Mutating an antibody Fv against a YdaS family protein

The target is a YdaS family helix-turn-helix protein from Sutterellaceae: MELSDYWHSLPLAEKERFAKDCGVSKGHMSNVVYGFRKASAELAIKIEKRSRGLVRREKVAPHVEW

The starting Fv, with each chain numbered sequentially, is: VH: QVQLQQSGAEVKKPGESLKISCKGSGYTFTDYPIGWVRQMPGKGLEWMGIIDPEESLTRYSPSFQGQVTISADKSISTAYMQWSSLKASDTAMYYCARADDDPPFPGESNLAGQFLIWGQGTMVTVSS VL: DIQMTQSPSTLSASVGDRVTITCRASQSRGKYLAWYQQKPGKAPKLLIYQATSLLSGVPSRFSGSESGTEFTLTISSLQPDDFATYYCQQRELAFRTFGQGTKLEIK

Computed backbone of the complex, before any changes:
Amino acid sequence: MELSDYWHSLPLAEKERFAKDCGVSKGHMSNVVYGFRKASAELAIKIEKRSRGLVRREKVAPHVEW
Amino acid sequence: QVQLQQSGAEVKKPGESLKISCKGSGYTFTDYPIGWVRQMPGKGLEWMGIIDPEESLTRYSPSFQGQVTISADKSISTAYMQWSSLKASDTAMYYCARADDDPPFPGESNLAGQFLIWGQGTMVTVSS
Amino acid sequence: DIQMTQSPSTLSASVGDRVTITCRASQSRGKYLAWYQQKPGKAPKLLIYQATSLLSGVPSRFSGSESGTEFTLTISSLQPDDFATYYCQQRELAFRTFGQGTKLEIK
Repeated sequence: MELSDYWHSLPLAEKERFAKDCGVSKGHMSNVVYGFRKASAELAIKIEKRSRGLVRREKVAPHVEW
Repeated sequence: QVQLQQSGAEVKKPGESLKISCKGSGYTFTDYPIGWVRQMPGKGLEWMGIIDPEESLTRYSPSFQGQVTISADKSISTAYMQWSSLKASDTAMYYCARADDDPPFPGESNLAGQFLIWGQGTMVTVSS
Repeated sequence: DIQMTQSPSTLSASVGDRVTITCRASQSRGKYLAWYQQKPGKAPKLLIYQATSLLSGVPSRFSGSESGTEFTLTISSLQPDDFATYYCQQRELAFRTFGQGTKLEIK
């Protein structure tokens, strides 16, 4: 599942909670989703974990050597 | 009540610089990216670029990369587009628009970055 | 990198007609396609987002559809207020690409 699809499926309150659980602000997560920023390896791992594996770290941060 | 107010029409000569503005009101400015769209007289819409005003992060259309500078001053809720040296081909209407990332109403699909709120446009005329 | 080909460029129709405008994407991310309406001297107005979702307040005679890389905007019974120019727009990450536009004129 792509990060963009996962993120846009979340209600506003769940977006805020998901970002917080990943250790970033909602704005920072949004910038990753829209491609203003590349996700760090650490963030990609947290996204995979907090999405319960629906979003894979390799898809979030393809620039990282896994 | 959410509004984007753009600066007034400009008449310029080739080679002059210009900075036009887009002021957001009625909402938290830093929560939404601002996109810029050009429309040459009698022509279609062209996406120029977009800025995240919280961190001043930008992305440009390949056609406009290096041609304009998009910026924002979050302390006054204002986005800008700037030319260092105008050309006659820069004659156009320029719109700013807010990219929304929420459902319009509960239970509906996310707007997913579509432009719901638009400024009124700034007409820029560049002629000798 | 997505290119949009919109057709027709101009469409002449009468009040009450059913009209269809087509956009074709070079690659489809159909979930993030939108349709905008623009009247002379005015900013564009969002009608449809995510290919098929009608924005609240837009008349129900407007509808969007998707099949592969082809997207349509349909007006089931044309009204006087619908004479305008229509644009499709595809989003990929931060990037947007507009179609060339379709001018809908009174016959």

All structures and effects on binding described here are computed by structure prediction, and none is a laboratory measurement.

What happens if the starting design, our current lead, takes heavy-chain I50Y and R59L in CDR-H2 and N110Y in CDR-H3? The candidate is predicted to bind far more weakly. Originally, heavy-chain I50 and R59 rest against target F36, R59 hydrogen-bonds to the target G35 backbone, and N110 lies against target H8. Leucine cannot make that bond, and the tyrosines may be too bulky, but the candidate has no reliable placement in which to check.

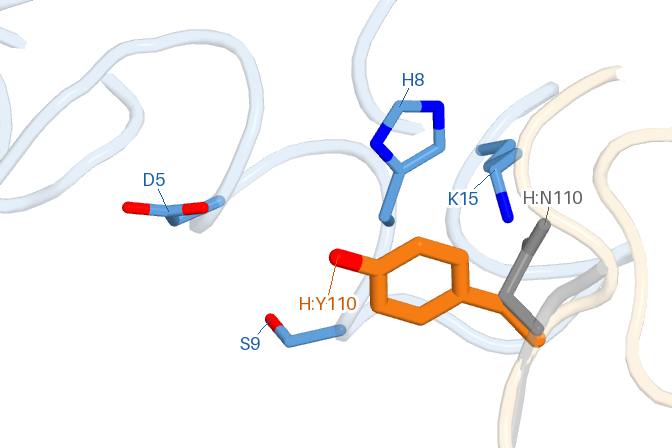
Heavy-chain N110Y near target D5, H8, S9 and K15, with the old side chain gray, the new one orange and target residues blue. These views use one predicted model apiece and draw its polar contacts as dashes; the discussion ignores those that don't recur across predictions.

How about heavy-chain N110D and A112T with light-chain R91H, in CDR-L3? The predicted effect is strongly negative. In the lead, all of these positions meet target H8, and light-chain R91 hydrogen-bonds to it while leaning on target Y34. Histidine may lack arginine's reach, though the complex is too uncertain to single out a cause.

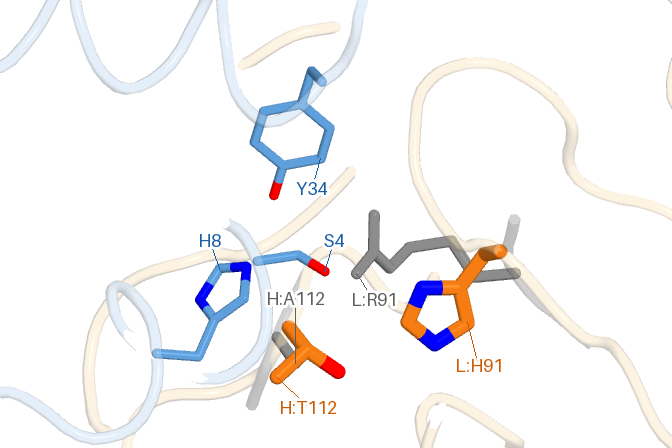
Light-chain R91H and heavy-chain A112T beside target S4, H8 and Y34.

Is there room for heavy-chain T58L and D100Y plus light-chain A94V? This set is expected to hurt binding. The original heavy-chain residues only graze target F36 and Y34, respectively, whereas light-chain A94 forms a backbone-to-backbone hydrogen bond with target Y34. Added bulk could disturb that close approach, but no dependable model emerges.

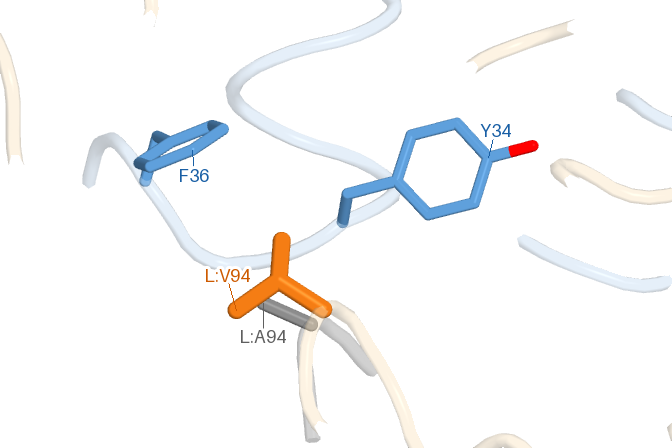
Light-chain A94V with target Y34 and F36.

What does heavy-chain D101Q, in CDR-H3, do alone? It is predicted to weaken binding. The aspartate forms a salt bridge with target K15 and hydrogen-bonds to target W7, H8 and Y34. The new arrangement is unclear, but a longer, neutral glutamine probably suits this cluster of donors less well than a compact carboxylate.

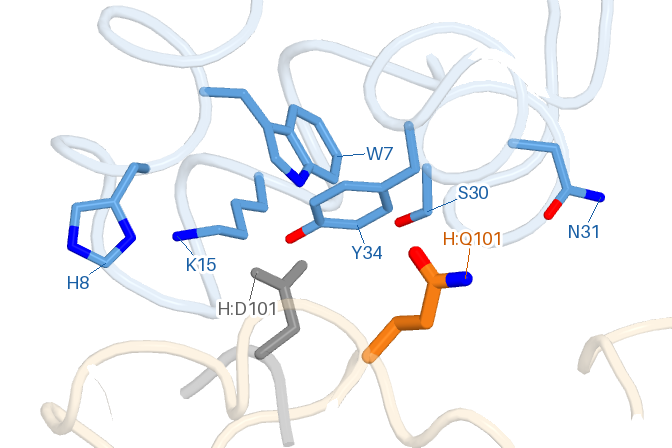
Heavy-chain D101Q among target W7, H8, K15 and Y34.

And light-chain Y32S, in CDR-L1? It is predicted to impair binding. The tyrosine hydrogen-bonds to target D5 and lays its ring against target H8. Serine's contacts cannot be established. It keeps a hydroxyl but loses the ring, suggesting that reach and packing matter here.

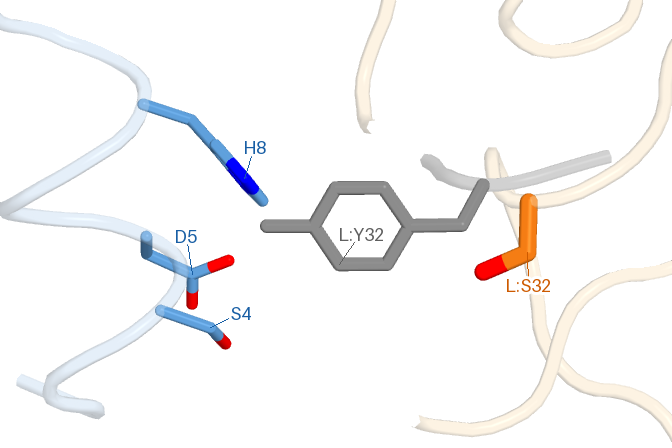
Light-chain Y32S beside target S4, D5 and H8.

What follows from heavy-chain A112V by itself? It is predicted to weaken binding sharply. Alanine's methyl group sits against target H8, and with valine the Fv finds no convincing position. The likely explanation is a space too tight for a branched side chain, which would also fit the earlier candidate carrying threonine here.

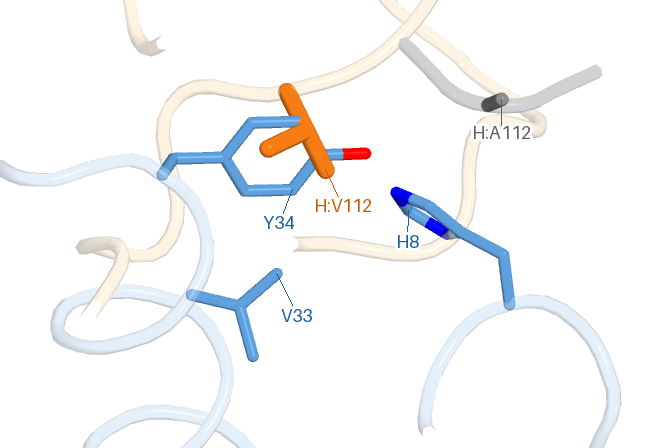
Heavy-chain A112V, overlaid on the earlier design's pose, with target H8, V33 and Y34.

Suppose we combine heavy-chain A112I with light-chain K31H and A94W? The candidate is predicted to bind much more weakly, and its geometry is unresolved. Isoleucine may crowd target H8, as suspected for valine. Tryptophan also adds bulk where the backbone meets target Y34, and light-chain K31 had only brushed target D5, so the individual contributions are unknown.

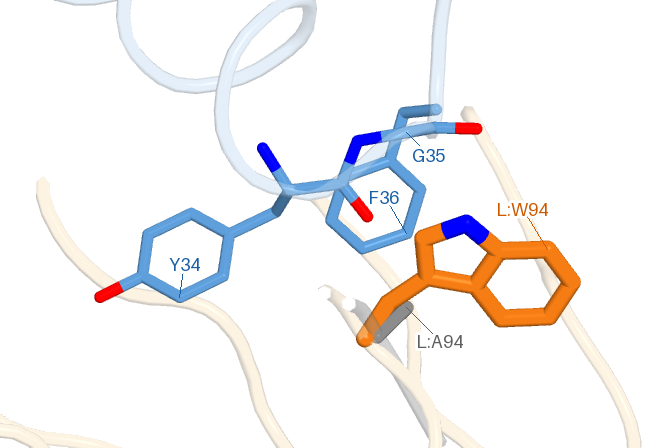
Light-chain A94W, overlaid on the earlier design's pose, with target Y34, G35 and F36.

Where do heavy-chain D52T, D102Y and N110L take us? Their predicted effect is negative. In the lead, heavy-chain D52 hydrogen-bonds to target N31 and touches F36, while heavy-chain D102 skims target L12 and N110 meets target H8. Lost charge or polarity could matter, but there is no trustworthy complex to tell us.

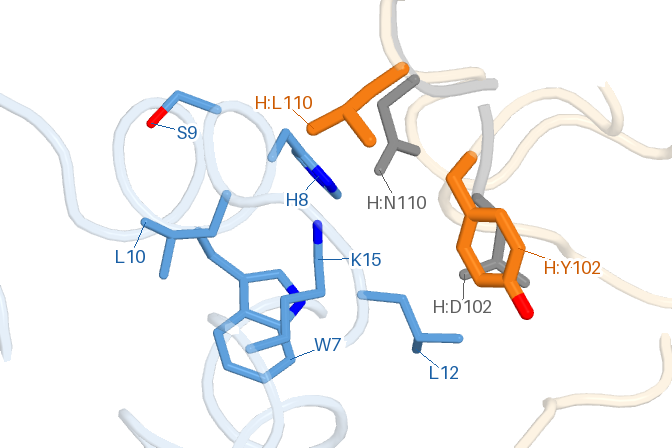
Heavy-chain N110L and D102Y near target H8, L10, L12 and K15.

What about heavy-chain D52E and D102N with light-chain L93G? These are predicted to improve binding, and the candidate becomes the current lead. Heavy-chain E52 still lies against target N31 and F36 but loses the hydrogen bond, and N102 has no consistent partner. Light-chain G93 gives up leucine's packing on target Y34, only grazing that stretch. Elsewhere, light-chain Y32 gains contact with target S4, and heavy-chain L57 leaves target N31. These contacts do not readily explain the gain.

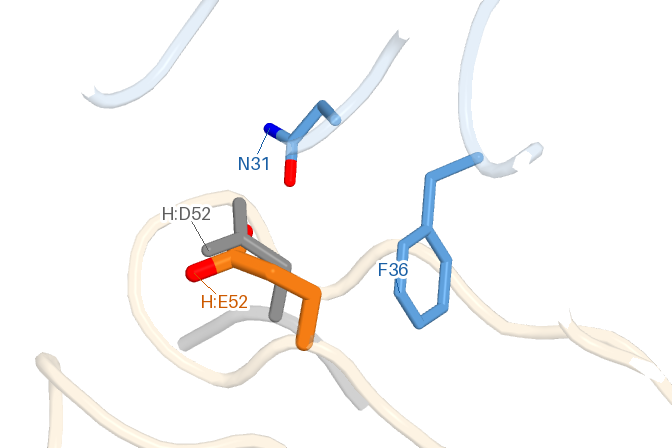
Heavy-chain D52E with target N31 and F36.

How does this lead respond to heavy-chain E55S and R59N plus light-chain A94G? The combination is expected to hurt binding badly. Heavy-chain E55 had a salt bridge to target R37 and a hydrogen bond to N31, and heavy-chain R59 reached the target G35 backbone. Shorter, neutral residues probably cannot replace them, and glycine may loosen the backbone that meets target Y34. With the docking uncertain, these remain inferences.

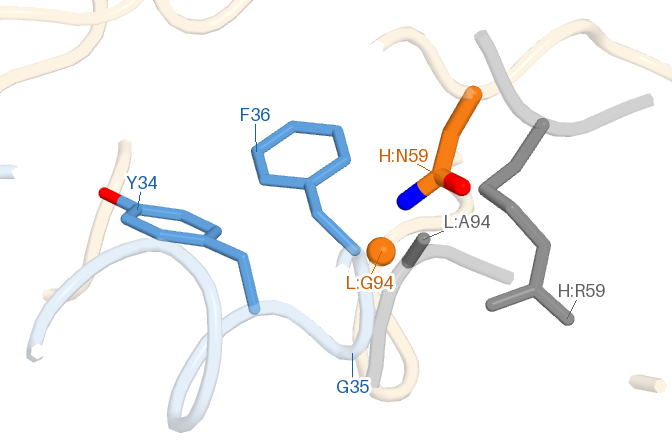
Heavy-chain R59N and light-chain A94G beside target Y34, G35 and F36.

What should we expect of heavy-chain I50M, A112V and G113I? They are predicted to impair binding severely, leaving no credible placement. The original residues meet target F36, H8 and Y34, respectively, the glycine through a backbone hydrogen bond. Heavy-chain A112V was already very costly alone in the starting design, so we learn little about its companions.

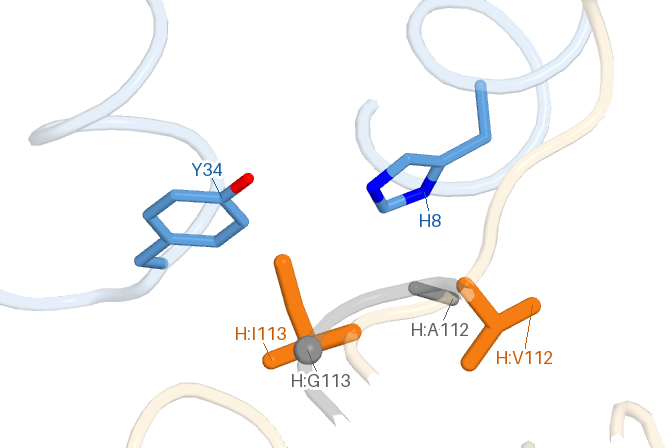
Heavy-chain A112V and G113I with target H8 and Y34.

What if CDR-H1 takes heavy-chain P33Y? It is predicted to strengthen binding greatly and joins the current lead. Proline only rested on target F36. Tyrosine packs against both target Y34 and F36 and hydrogen-bonds to target S30 and N31, including their backbones. A ring tipped with a hydroxyl seems well matched to an aromatic patch with a polar rim.

The surroundings adjust too. Heavy-chain N110 gains hydrogen bonds to the backbone of target H8 and L10, and the heavy-chain D101 backbone bonds to target K15. Meanwhile heavy-chain E52, E55 and D101 give up, respectively, packing on target F36 and hydrogen bonds to target N31 and H8.

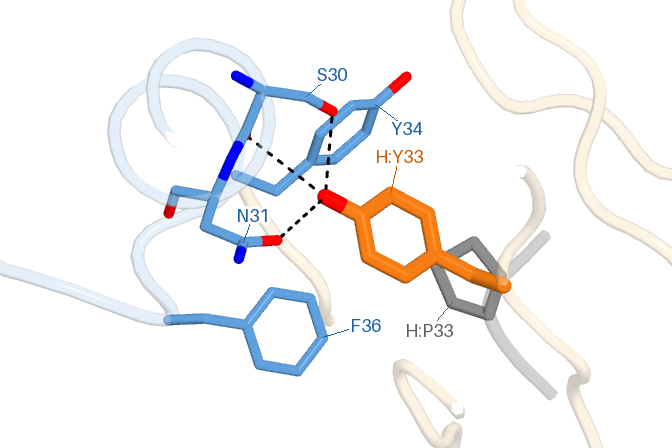
Heavy-chain P33Y among target S30, N31, Y34 and F36.

What comes of heavy-chain Y33I and N102E with light-chain K31T? The candidate is predicted to bind far more weakly. Heavy-chain I33 still packs against target Y34 and F36 but cannot hydrogen-bond to target S30 or N31. Heavy-chain E102 settles against target L12, light-chain T31 draws back from target D5, and heavy-chain N110 loses its bond to target L10. Given the previous result, the missing tyrosine is the likeliest cause, though it is not isolated here.

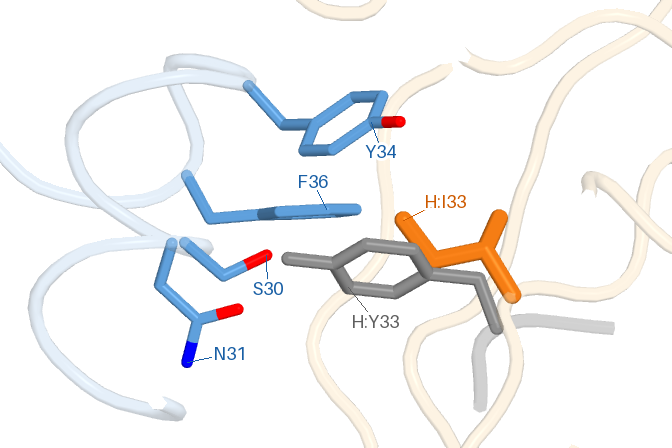
Heavy-chain Y33I with target S30, N31, Y34 and F36.

How does heavy-chain L57W fare in CDR-H2? Its predicted effect is strongly negative. Leucine nestles against target F36 and R37. Tryptophan could in principle stack with either, yet no well-defined complex results, suggesting that the site depends on leucine's particular size and shape.

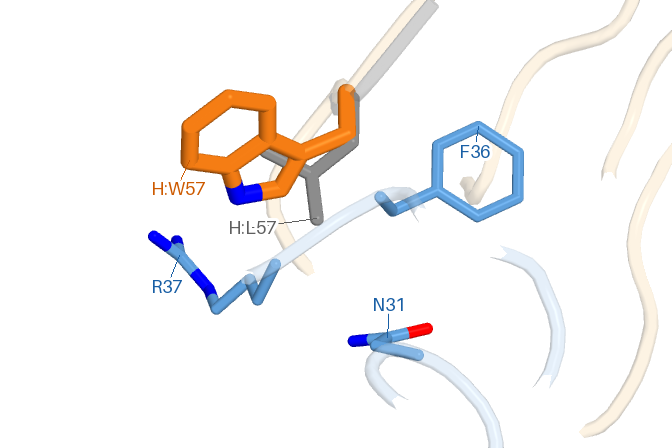
Heavy-chain L57W, overlaid on the earlier design's pose, near target N31, F36 and R37.

What about heavy-chain N102D and P103T with light-chain R96Y? The candidate is predicted to bind more tightly and becomes the current lead. Where asparagine hardly reached target L12, the restored aspartate packs against it and forms salt bridges with target K15 and K26. Heavy-chain position 103 still has no lasting contact, and light-chain position 96 still just skims target Y34. Heavy-chain N110 adds packing on target H8 and a hydrogen bond to K15, which the heavy-chain D101 backbone releases, and light-chain R29 pairs with target D5.

Charge matching is a plausible explanation. However, the starting aspartate at heavy-chain 102 lacked these bridges, so the surrounding mutations may help position it.

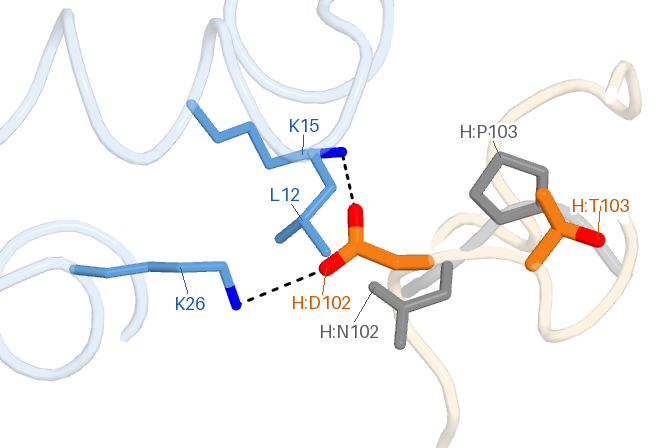
Heavy-chain N102D and P103T near target L12, K15 and K26.

What does heavy-chain N110S change? Predicted binding stays about the same, and the lead is retained. Serine loses asparagine's bonds to target K15 and the L10 backbone but still packs against and hydrogen-bonds to target H8. Apparently a small polar residue that meets the histidine is enough.

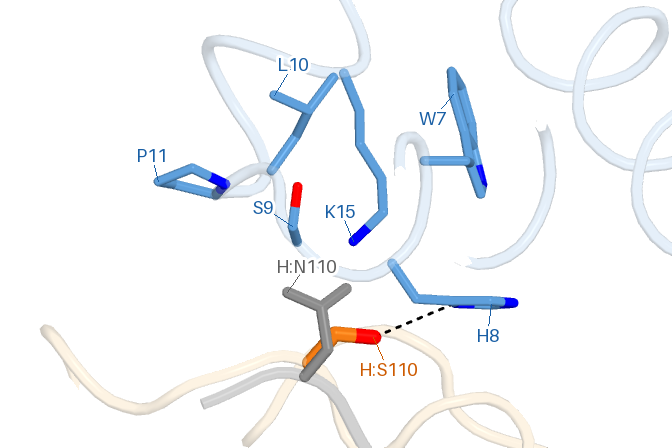
Heavy-chain N110S beside target H8, L10 and K15.

And heavy-chain D102E? The predicted effect is essentially neutral, so the lead again stays. Glutamate keeps the packing on target L12 and the salt bridge to K15 while losing the one to K26. That suggests the target K26 pairing is dispensable.

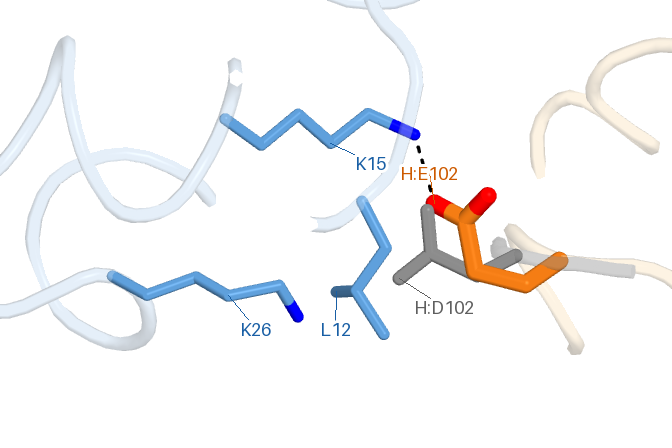
Heavy-chain D102E with target L12, K15 and K26.

What happens with heavy-chain L57I plus light-chain K31R and Y32T? They are predicted to weaken binding greatly. Heavy-chain I57 keeps target F36 but loses R37. Both new light-chain residues disengage, removing lysine's contact with target D5 and tyrosine's hydrogen bonds to target S4 and D5 and packing on H8. Heavy-chain D102 and N110 also release target K15, and light-chain R29 releases target D5. Losing the tyrosine probably contributes, since light-chain Y32S alone was unfavorable.

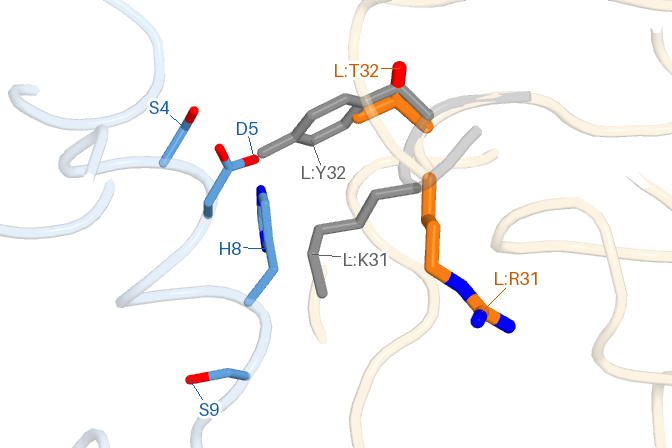
Light-chain Y32T and K31R near target S4, D5, H8 and S9.

The best design overall therefore carries heavy-chain P33Y, D52E and P103T and light-chain L93G and R96Y, with heavy-chain 102 back at aspartate. Its interface is confidently modelled, and it is predicted to bind far more tightly than the start.

Its sequence is: VH: QVQLQQSGAEVKKPGESLKISCKGSGYTFTDYYIGWVRQMPGKGLEWMGIIEPEESLTRYSPSFQGQVTISADKSISTAYMQWSSLKASDTAMYYCARADDDTPFPGESNLAGQFLIWGQGTMVTVSS VL: DIQMTQSPSTLSASVGDRVTITCRASQSRGKYLAWYQQKPGKAPKLLIYQATSLLSGVPSRFSGSESGTEFTLTISSLQPDDFATYYCQQREGAFYTFGQGTKLEIK

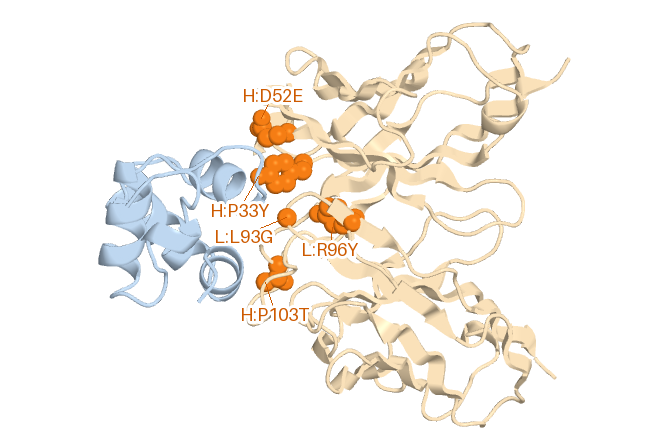
The final complex, with the target pale blue, the binder pale orange and side chains that differ from the start as orange spheres.

So what does this target want from a binder? Around target Y34 and F36, the predictions favor tyrosine at heavy-chain 33, providing both packing and hydrogen bonds to target S30 and N31. They favor leucine at heavy-chain 57 and, on less direct evidence, keeping heavy-chain I50 against target F36, E55 paired with target R37 and R59 bonded to target G35. Small heavy-chain G113 and light-chain A94 hold target Y34 through their backbones.

Along the target's first helix, the predictions favor light-chain Y32 and R91 against target S4 and H8, with light-chain R29 opposite target D5. In the heavy chain, they favor aspartate at 101, either acidic residue at 102 facing target K15, asparagine or serine at 110, and alanine at 112. They argue against branching at heavy-chain 112, tryptophan at heavy-chain 57, glutamine at heavy-chain 101, and trading the tyrosine at heavy-chain 33 or light-chain 32 for a smaller side chain.